# Designing a minibinder against QueH

The target was the epoxyqueuosine reductase QueH from Alphaproteobacteria.

Target sequence: MNQNDKIVLMSCCAPCSCGAISQLKEQGVDFIVLFYNPNIFPETEYQKRLNEQIKYCKNLDVKYYVGDYNHNEWLKCVNGLESEPERGKRCMECFKMRFVWGARWAQNNGYNKIMSVFGVSKHKNQNQVDVAAIDLGLKYIPFKWDEQKRKKINQESDFYRQNYCGCEFSQKIN

Starting binder: MSIYERIDRVIDRAIERLEREGPETIELSPIERAVMLWAEGLIEEQHGDYARMIGRSPERRRKIRALAARARAQQ

Predicted complex (target, then binder):
């Protein structure tokens, strides 16, 4: 990380991002956590994940920004891809939408690099996440997490336990 | 230009470089490594029409696999 770096860390939830946030803070990196996840549904699930992210950031005195919850725009983005398998075309468009929005926000707010924790979840493919970041017009940094740190924080925390990646087309049905 | 067309162009350029530079000399960027590893996974799982387009010939599939192996070696 260079002294001039101002980094957006895109996050989907506290359990996924906690290790990365802790690492970046310990390293003295100038960063903000950006929560833009229009894919999460229903809105009650979105609020649970958002509230937990905010709580974690506040407890660590870490800056954050919350993007609009425009799930209908996300539905338009993935229209026709509802039956795609996990890690398929729907997930590619989902990551791309979030990266494009985040990159534009970053540029408009004086941030010059972008990272994410989207690939931390067992439901996702890190290579696909990195591929979705092609041609953002902003430097994308493939981030390596300390997985042991993330696991330890999760063990010590009362995080809300999630049971699906977030969108209604990925939800498990009993 | 769709993201899949951008991916295909990355693959094409990497294949051209592989042919020119050889498998031991080529250096893949982090994004190129991710593309090749993702593309290899896609063609091995035969994941619908896009997998067939990406791996549209035996020669192309062999080169994608070679580049993916190079990507793993660089990690």
């Amino acid at each position: 990380m260079n002294q001039n770096d101002k980094i957006v860390l895109m996050s989907c939830c506290a359990p996924c991002s906690c290790g990365a946030i802790s690492q970046l803070k310990e390293q003295g990196v100038d960063f903000i956590v950006l929560f833009y996840n229009p894919n999460i549904f229903p809105e009650t699930e979105y609020q649970k994940r958002l509230n937990e992210q905010i709580k974690y950031c506040k407890n660590l005195d870490v800056k954050y920004y919350v993007g609009d919850y425009n799930h209908n725009e996300w539905l338009k983005c993935v229209n026709g891809l509802e039956s795609e398998p996990e890690r398929g075309k729907r997930c590619m468009e989902c990551f791309k939408m979030r990266f494009v929005w985040g990159a534009r926000w970053a540029q408009n707010n004086g941030y010059n690099k972008i990272m994410s924790v989207f690939g931390v979840s067992k439901h996702k493919n890190q290579n696909q996440v990195d591929v979705a970041a092609i041609d953002l017009g902003l430097k994308y940094i493939p981030f390596k997490w300390d997985e042991q740190k993330r696991k330890k924080i999760n063990q010590e925390s009362d995080f809300y336990r999630q049971n699906y990646c977030g969108c209604e087309f990925s939800q498990k049905i009993n | 230009m769709s993201i899949y067309e951008r991916i295909d162009r990355v693959i094409d350029r990497a294949i051209e470089r592989l042919e020119r530079e050889g498998p031991e000399t080529i250096e893949l960027s982090p994004i190129e490594r991710a593309v090749m590893l993702w593309a290899e996974g896609l063609i091995e799982e035969q994941h619908g029409d896009y997998a067939r387009m990406i791996g549209r010939s035996p020669e192309r599939r062999r080169k994608i696999r070679a580049l993916a192996a190079r990507a793993r070696a660089q990690q």

All structures and affinity changes described here were computed, with no binding experiment to back them up.

## Helix 1 and the target's Met92 and Val131

The first mutant, I7N, had far lower predicted affinity than the starting design. In binder helix 1, Ile7 had rested against the target's Val131, and with asparagine there the binder could not be placed reliably. A polar amide was probably a poor partner for that hydrophobic side chain. The starting design remained the current lead.

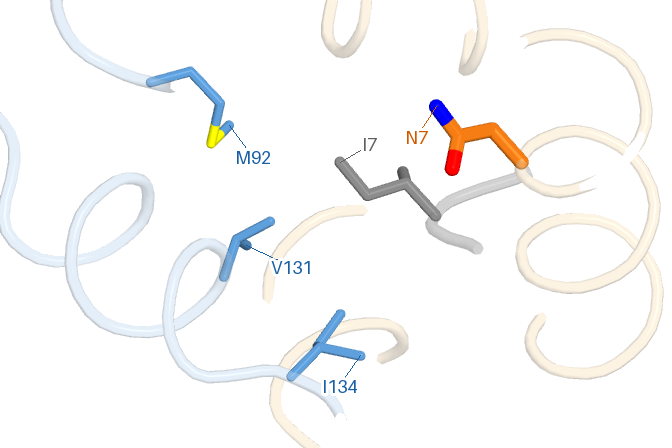
I7N overlaid on the earlier pose, with the old side chain in gray, the new one in orange, and target residues Met92, Val131 and Ile134 in blue. These views use one predicted model apiece and draw its polar contacts as dashes; the text follows the consensus of the predictions, so the two can differ.

The double mutant I7R/P30D also lowered predicted affinity sharply. It put a charge where Ile7 had met the target's Val131, and another in helix 2, where Pro30 had only grazed the target's Pro142. No dependable bound model emerged. The previous mutant made arginine the likelier suspect, but the two replacements were not separated.

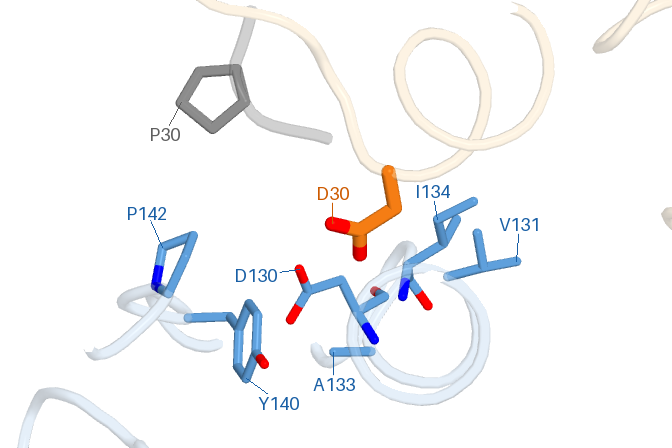
P30D from the double mutant, laid onto the earlier pose near target residues Ile134, Tyr140 and Pro142.

With Y4K, predicted affinity fell far below that of the current lead. The binder's Tyr4 had leaned on the target's Met92, whereas the lysine mutant had no convincing docked position. Repulsion from the target's nearby Lys89 was one possible cause, although its acidic Glu93 lay close too.

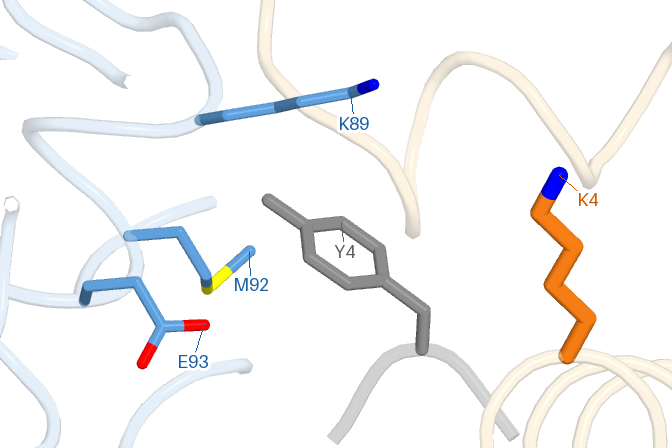
Y4K superimposed on the earlier pose beside target residues Lys89, Met92 and Glu93.

Next door, I3K gave much lower predicted affinity. Ile3 had nestled among the target's Met92, Lys96 and Ala132, and the replacement left the binding mode uncertain. Lysine presumably spoiled a hydrophobic fit while bringing a positive charge toward that of Lys96.

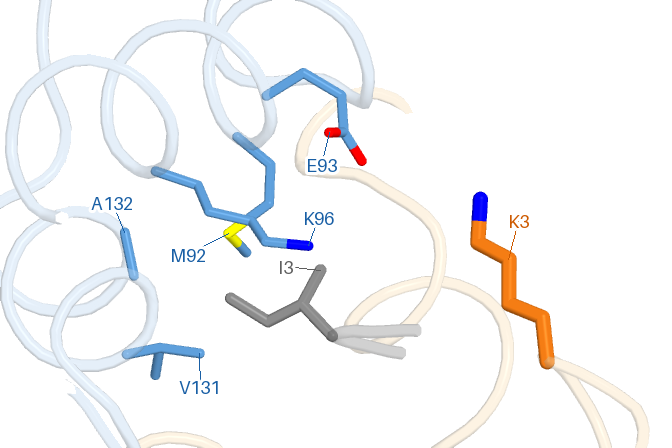
I3K overlaid on the earlier pose among target residues Met92, Lys96 and Ala132.

Y4M left predicted affinity essentially unchanged and was not carried forward. Unlike tyrosine, methionine kept no lasting contact with the target's Met92 or its neighbours. That contact therefore seemed dispensable at this stage, suggesting that Y4K had suffered more from gaining lysine than from losing the ring.

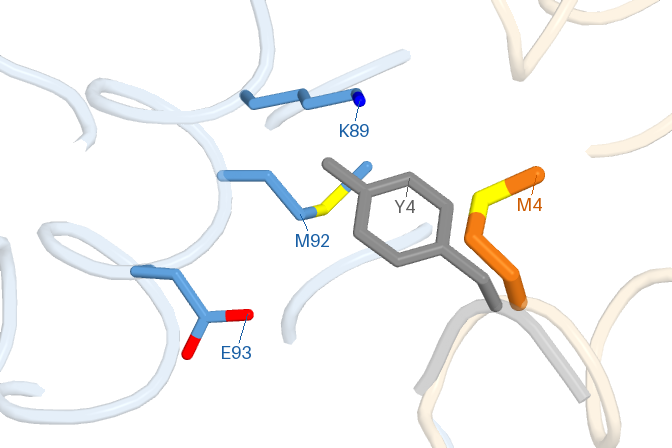
Y4M with target residues Lys89, Met92 and Glu93.

## The binder loop and the helices around the target's Asn127 to Val131

Predicted affinity also held steady with H47I, so histidine stayed. Both side chains at this binder loop position lay against the target's Pro85, and making the contact more hydrophobic brought no evident benefit.

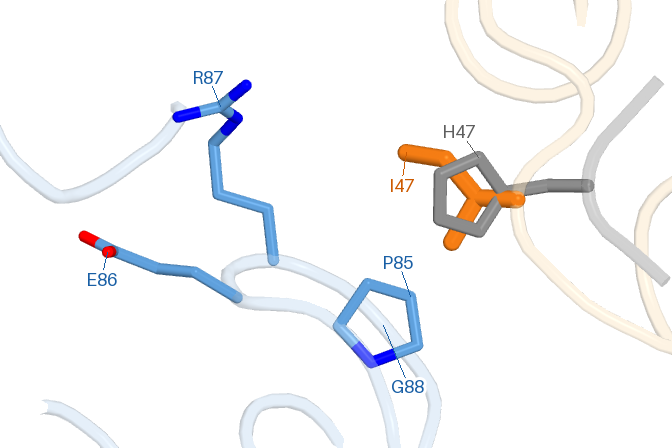
H47I beside the target loop from Pro85 to Gly88.

A34W/H47F produced a steep drop in predicted affinity. Ala34, in helix 2, had fitted against the target's Asn127 and Asp130, and His47 against its Pro85, but the mutant yielded no trustworthy complex. Since position 47 had tolerated isoleucine, crowding by tryptophan was the more plausible explanation, though phenylalanine was never tested alone.

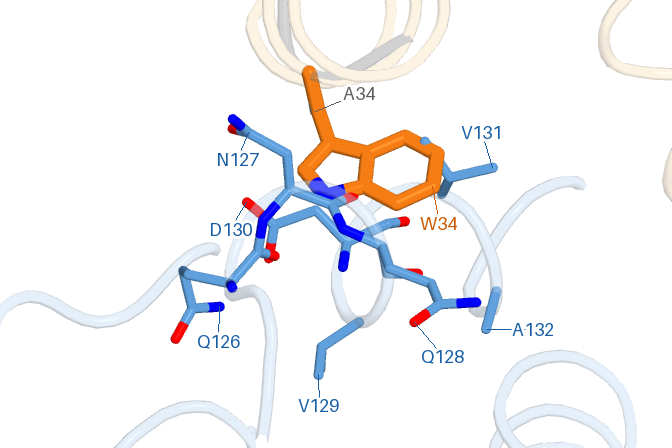
A34W from the double mutant, laid onto the earlier pose near target residues Asn127, Asp130 and Val131.

Back in helix 1, I7F came out far lower in predicted affinity. The packing of Ile7 against the target's Val131 again gave way to an uncertain placement. Hydrophobicity alone was apparently insufficient: taken with the other replacements here, the result suggested a need for isoleucine's compact, branched shape as well.

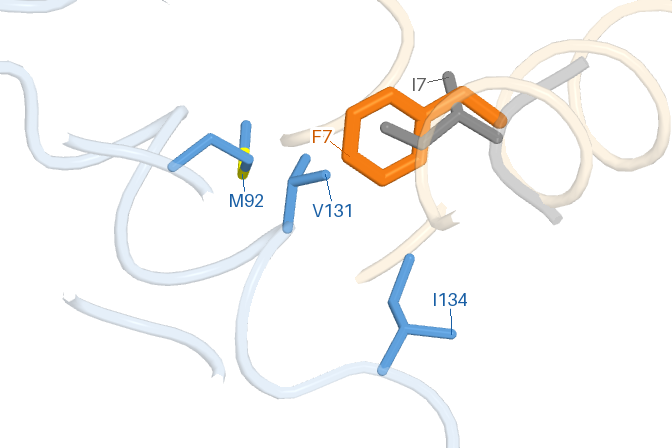
I7F with target residues Met92, Val131 and Ile134.

The single replacement A34Q lowered predicted affinity. Alanine had touched both Asn127 and Asp130 on the target, while glutamine retained only Asp130. Elsewhere, the binder's Tyr4 gained packing and a hydrogen bond with the target's Glu93, and the binder's Glu45 formed a salt bridge to the target's Arg87. Those additions did not compensate, perhaps because glutamine was too long to sit comfortably beside Asn127.

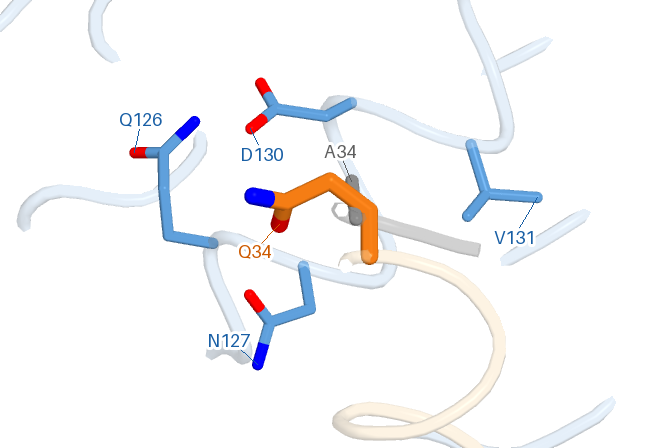
A34Q near target residues Gln126, Asn127, Asp130 and Val131.

For Y4K/A34G, predicted affinity was much lower than for the current lead. Tyr4 had contacted the target's Met92, and Ala34 its Asn127 and Asp130, but the mutant could not be docked with confidence. Glycine can destabilize a helix, yet Y4K alone had already caused a large loss, so little could be learned about position 34.

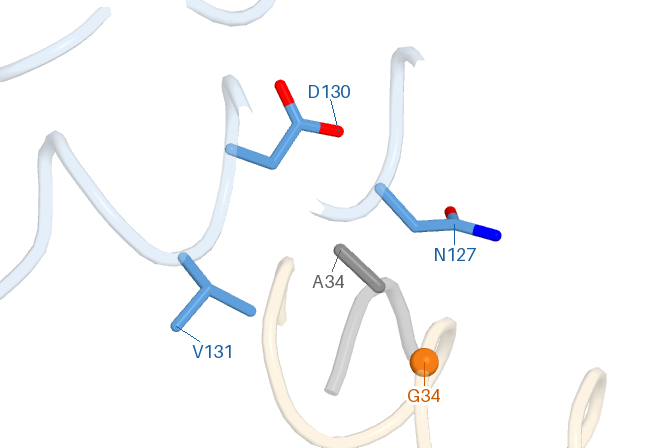
A34G from the double mutant, with target residues Asn127, Asp130 and Val131.

A34N raised predicted affinity and became the current lead. Asparagine preserved alanine's contacts with the target's Asn127 and Asp130 and added a hydrogen bond to Asn127. One methylene shorter than glutamine, it seemed to hold its amide at a better distance for this polar patch.

Helix 1 contacts shifted too. The binder's Ile3 exchanged the target's Met92 for Val131 and Ile134, and the binder's Arg6 lost its packing against the target's Asp135. Tyr4 gained a hydrogen bond to the target's Glu93, but A34Q had also made that bond, so it was unlikely to explain the gain alone.

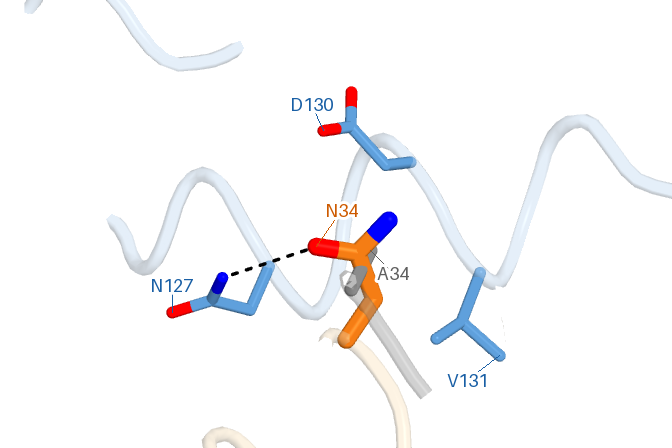
A34N beside target residues Asn127, Asp130 and Val131.

## Helix 2 and the target's Arg87 loop

Adding G41F to the current lead gave higher predicted affinity, and the replacement was kept. Gly41 had made no consistent contact, whereas phenylalanine reached from helix 2 to the target's Arg87. Aromatic rings pair well with arginine's flat guanidinium group and aliphatic stem, and removing glycine may also have steadied the helix. Meanwhile, the binder's Ile3 regained the target's Met92.

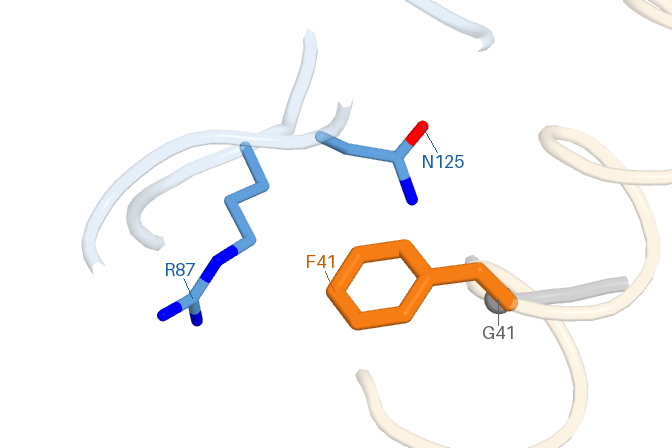
G41F with target residues Arg87 and Asn125.

Predicted affinity rose with W38Y, which joined A34N and G41F in the current lead. Trp38 had hydrogen-bonded to the backbone of the target's Arg87 and touched its Gly88, Met92, Asn125 and Gln128. Tyrosine kept the backbone bond, lay against Met92, Asn127 and Gln128, and added a hydrogen bond to Gln128. The smaller ring with its hydroxyl probably suited this partly polar site better, even though the binder's Asn34 stopped packing against Asn127.

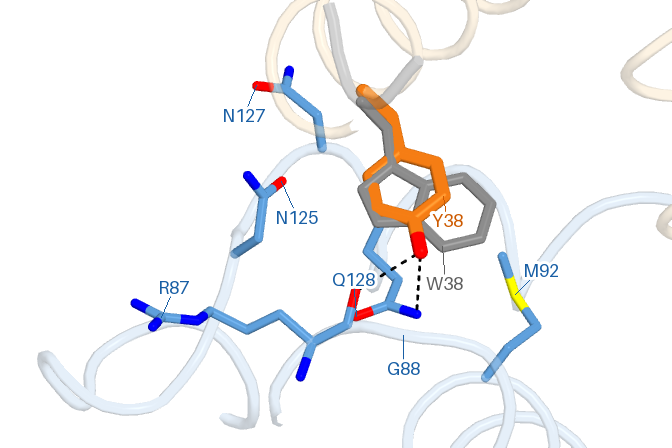
W38Y among target residues Arg87, Met92, Asn127 and Gln128.

## The target surface around Lys96 and Ile134

I3D sent predicted affinity far lower and was discarded. In the current lead, Ile3 touched the target's Met92, Lys96, Val131 and Ile134. Aspartate kept the first two and formed a salt bridge with Lys96, but it sat close to the like charge of the target's Glu93. The binder's Tyr4 also lost its packing against the target's Lys89 and Met92 and its hydrogen bond to Glu93. With both charge signs faring poorly, position 3 appeared to need a hydrophobic side chain.

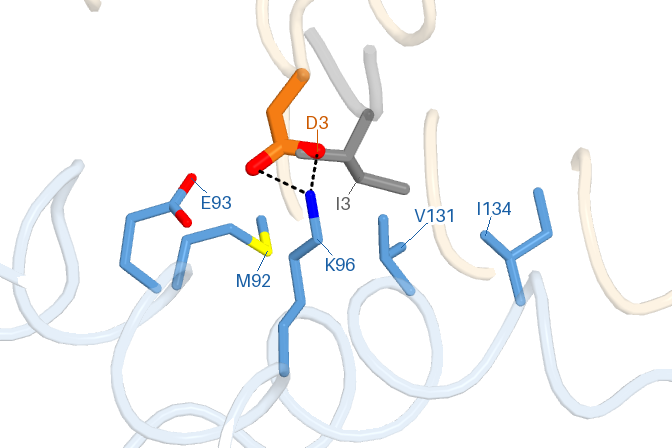
I3D with target residues Met92, Glu93, Lys96, Val131 and Ile134.

The pair R6F/L37Q pushed predicted affinity higher, making this mutant the current lead. In helix 1, Phe6 gave up arginine's salt bridge to the target's Asp135 but stayed against its Ile134. In helix 2, Gln37 touched the target's Asn127, as leucine had. The binder's Ile31 gained contact with the target's Val131, and the binder's Asn34 packed against Asn127 again. Each replacement plausibly matched its partner better, nonpolar with nonpolar and amide with amide, but neither could be credited individually.

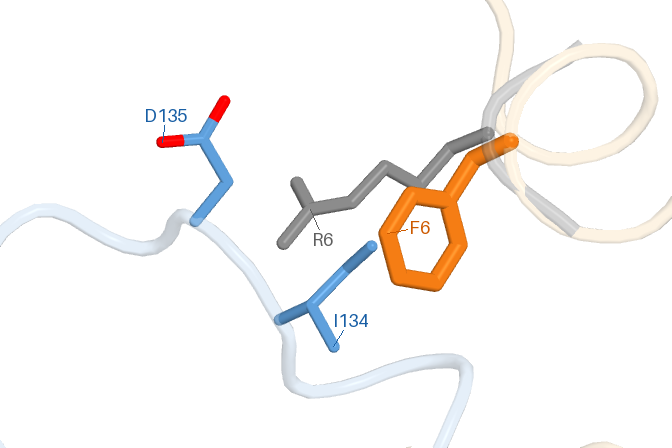
R6F from the double mutant, beside target residues Ile134 and Asp135.

With I31W, predicted affinity was far lower, and isoleucine was retained. At this helix 2 position, tryptophan touched the target's Val131 and Ile134 just as isoleucine had, but the binder's Ile3 lost both of those partners. The bulky ring may have kept helix 1 from settling onto the patch that the two helices shared.

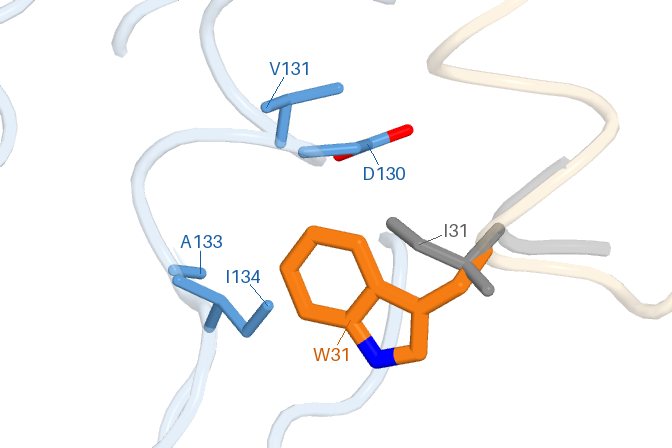
I31W near target residues Asp130, Val131, Ala133 and Ile134.

## The interface as a whole

The best design carried R6F/A34N/L37Q/W38Y/G41F, and its predicted affinity was far higher than that of the starting binder.

Final binder: MSIYEFIDRVIDRAIERLEREGPETIELSPIERNVMQYAEFLIEEQHGDYARMIGRSPERRRKIRALAARARAQQ

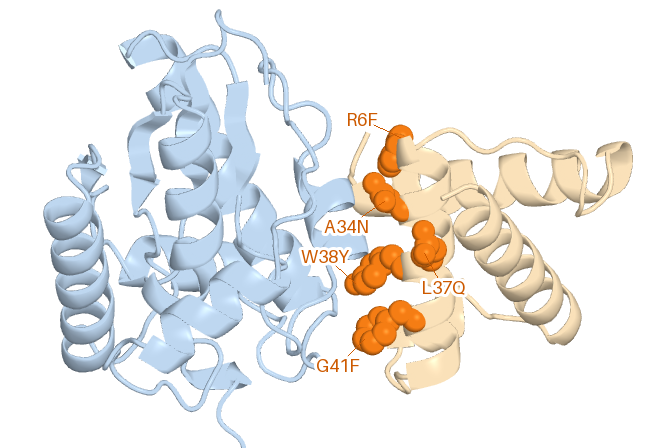
The final complex, with the target in pale blue, the binder in pale orange, and side chains that differ from the start as orange spheres.

The predictions favored a hydrophobic core against the target's Met92, Val131 and Ile134, built from isoleucines at binder positions 3, 7 and 31, with Phe6 alongside. Facing the target's Asn127 and Asp130, they favored a short amide at position 34, although the final model showed Asn34 packing there without its earlier hydrogen bond. The binder's Gln37 also met this patch, but was tested only together with Phe6.

Toward the target's Arg87 loop, the models preferred aromatics on the binder: Tyr38 to hydrogen-bond with the Arg87 backbone and the target's Gln128, and Phe41 to lie against Arg87. Binder positions 4 and 47 had some latitude, accepting methionine and isoleucine respectively.

The predictions argued against either charge at position 3, lysine at 4, polar or aromatic replacements at 7, tryptophan at 31, and side chains longer than asparagine at 34.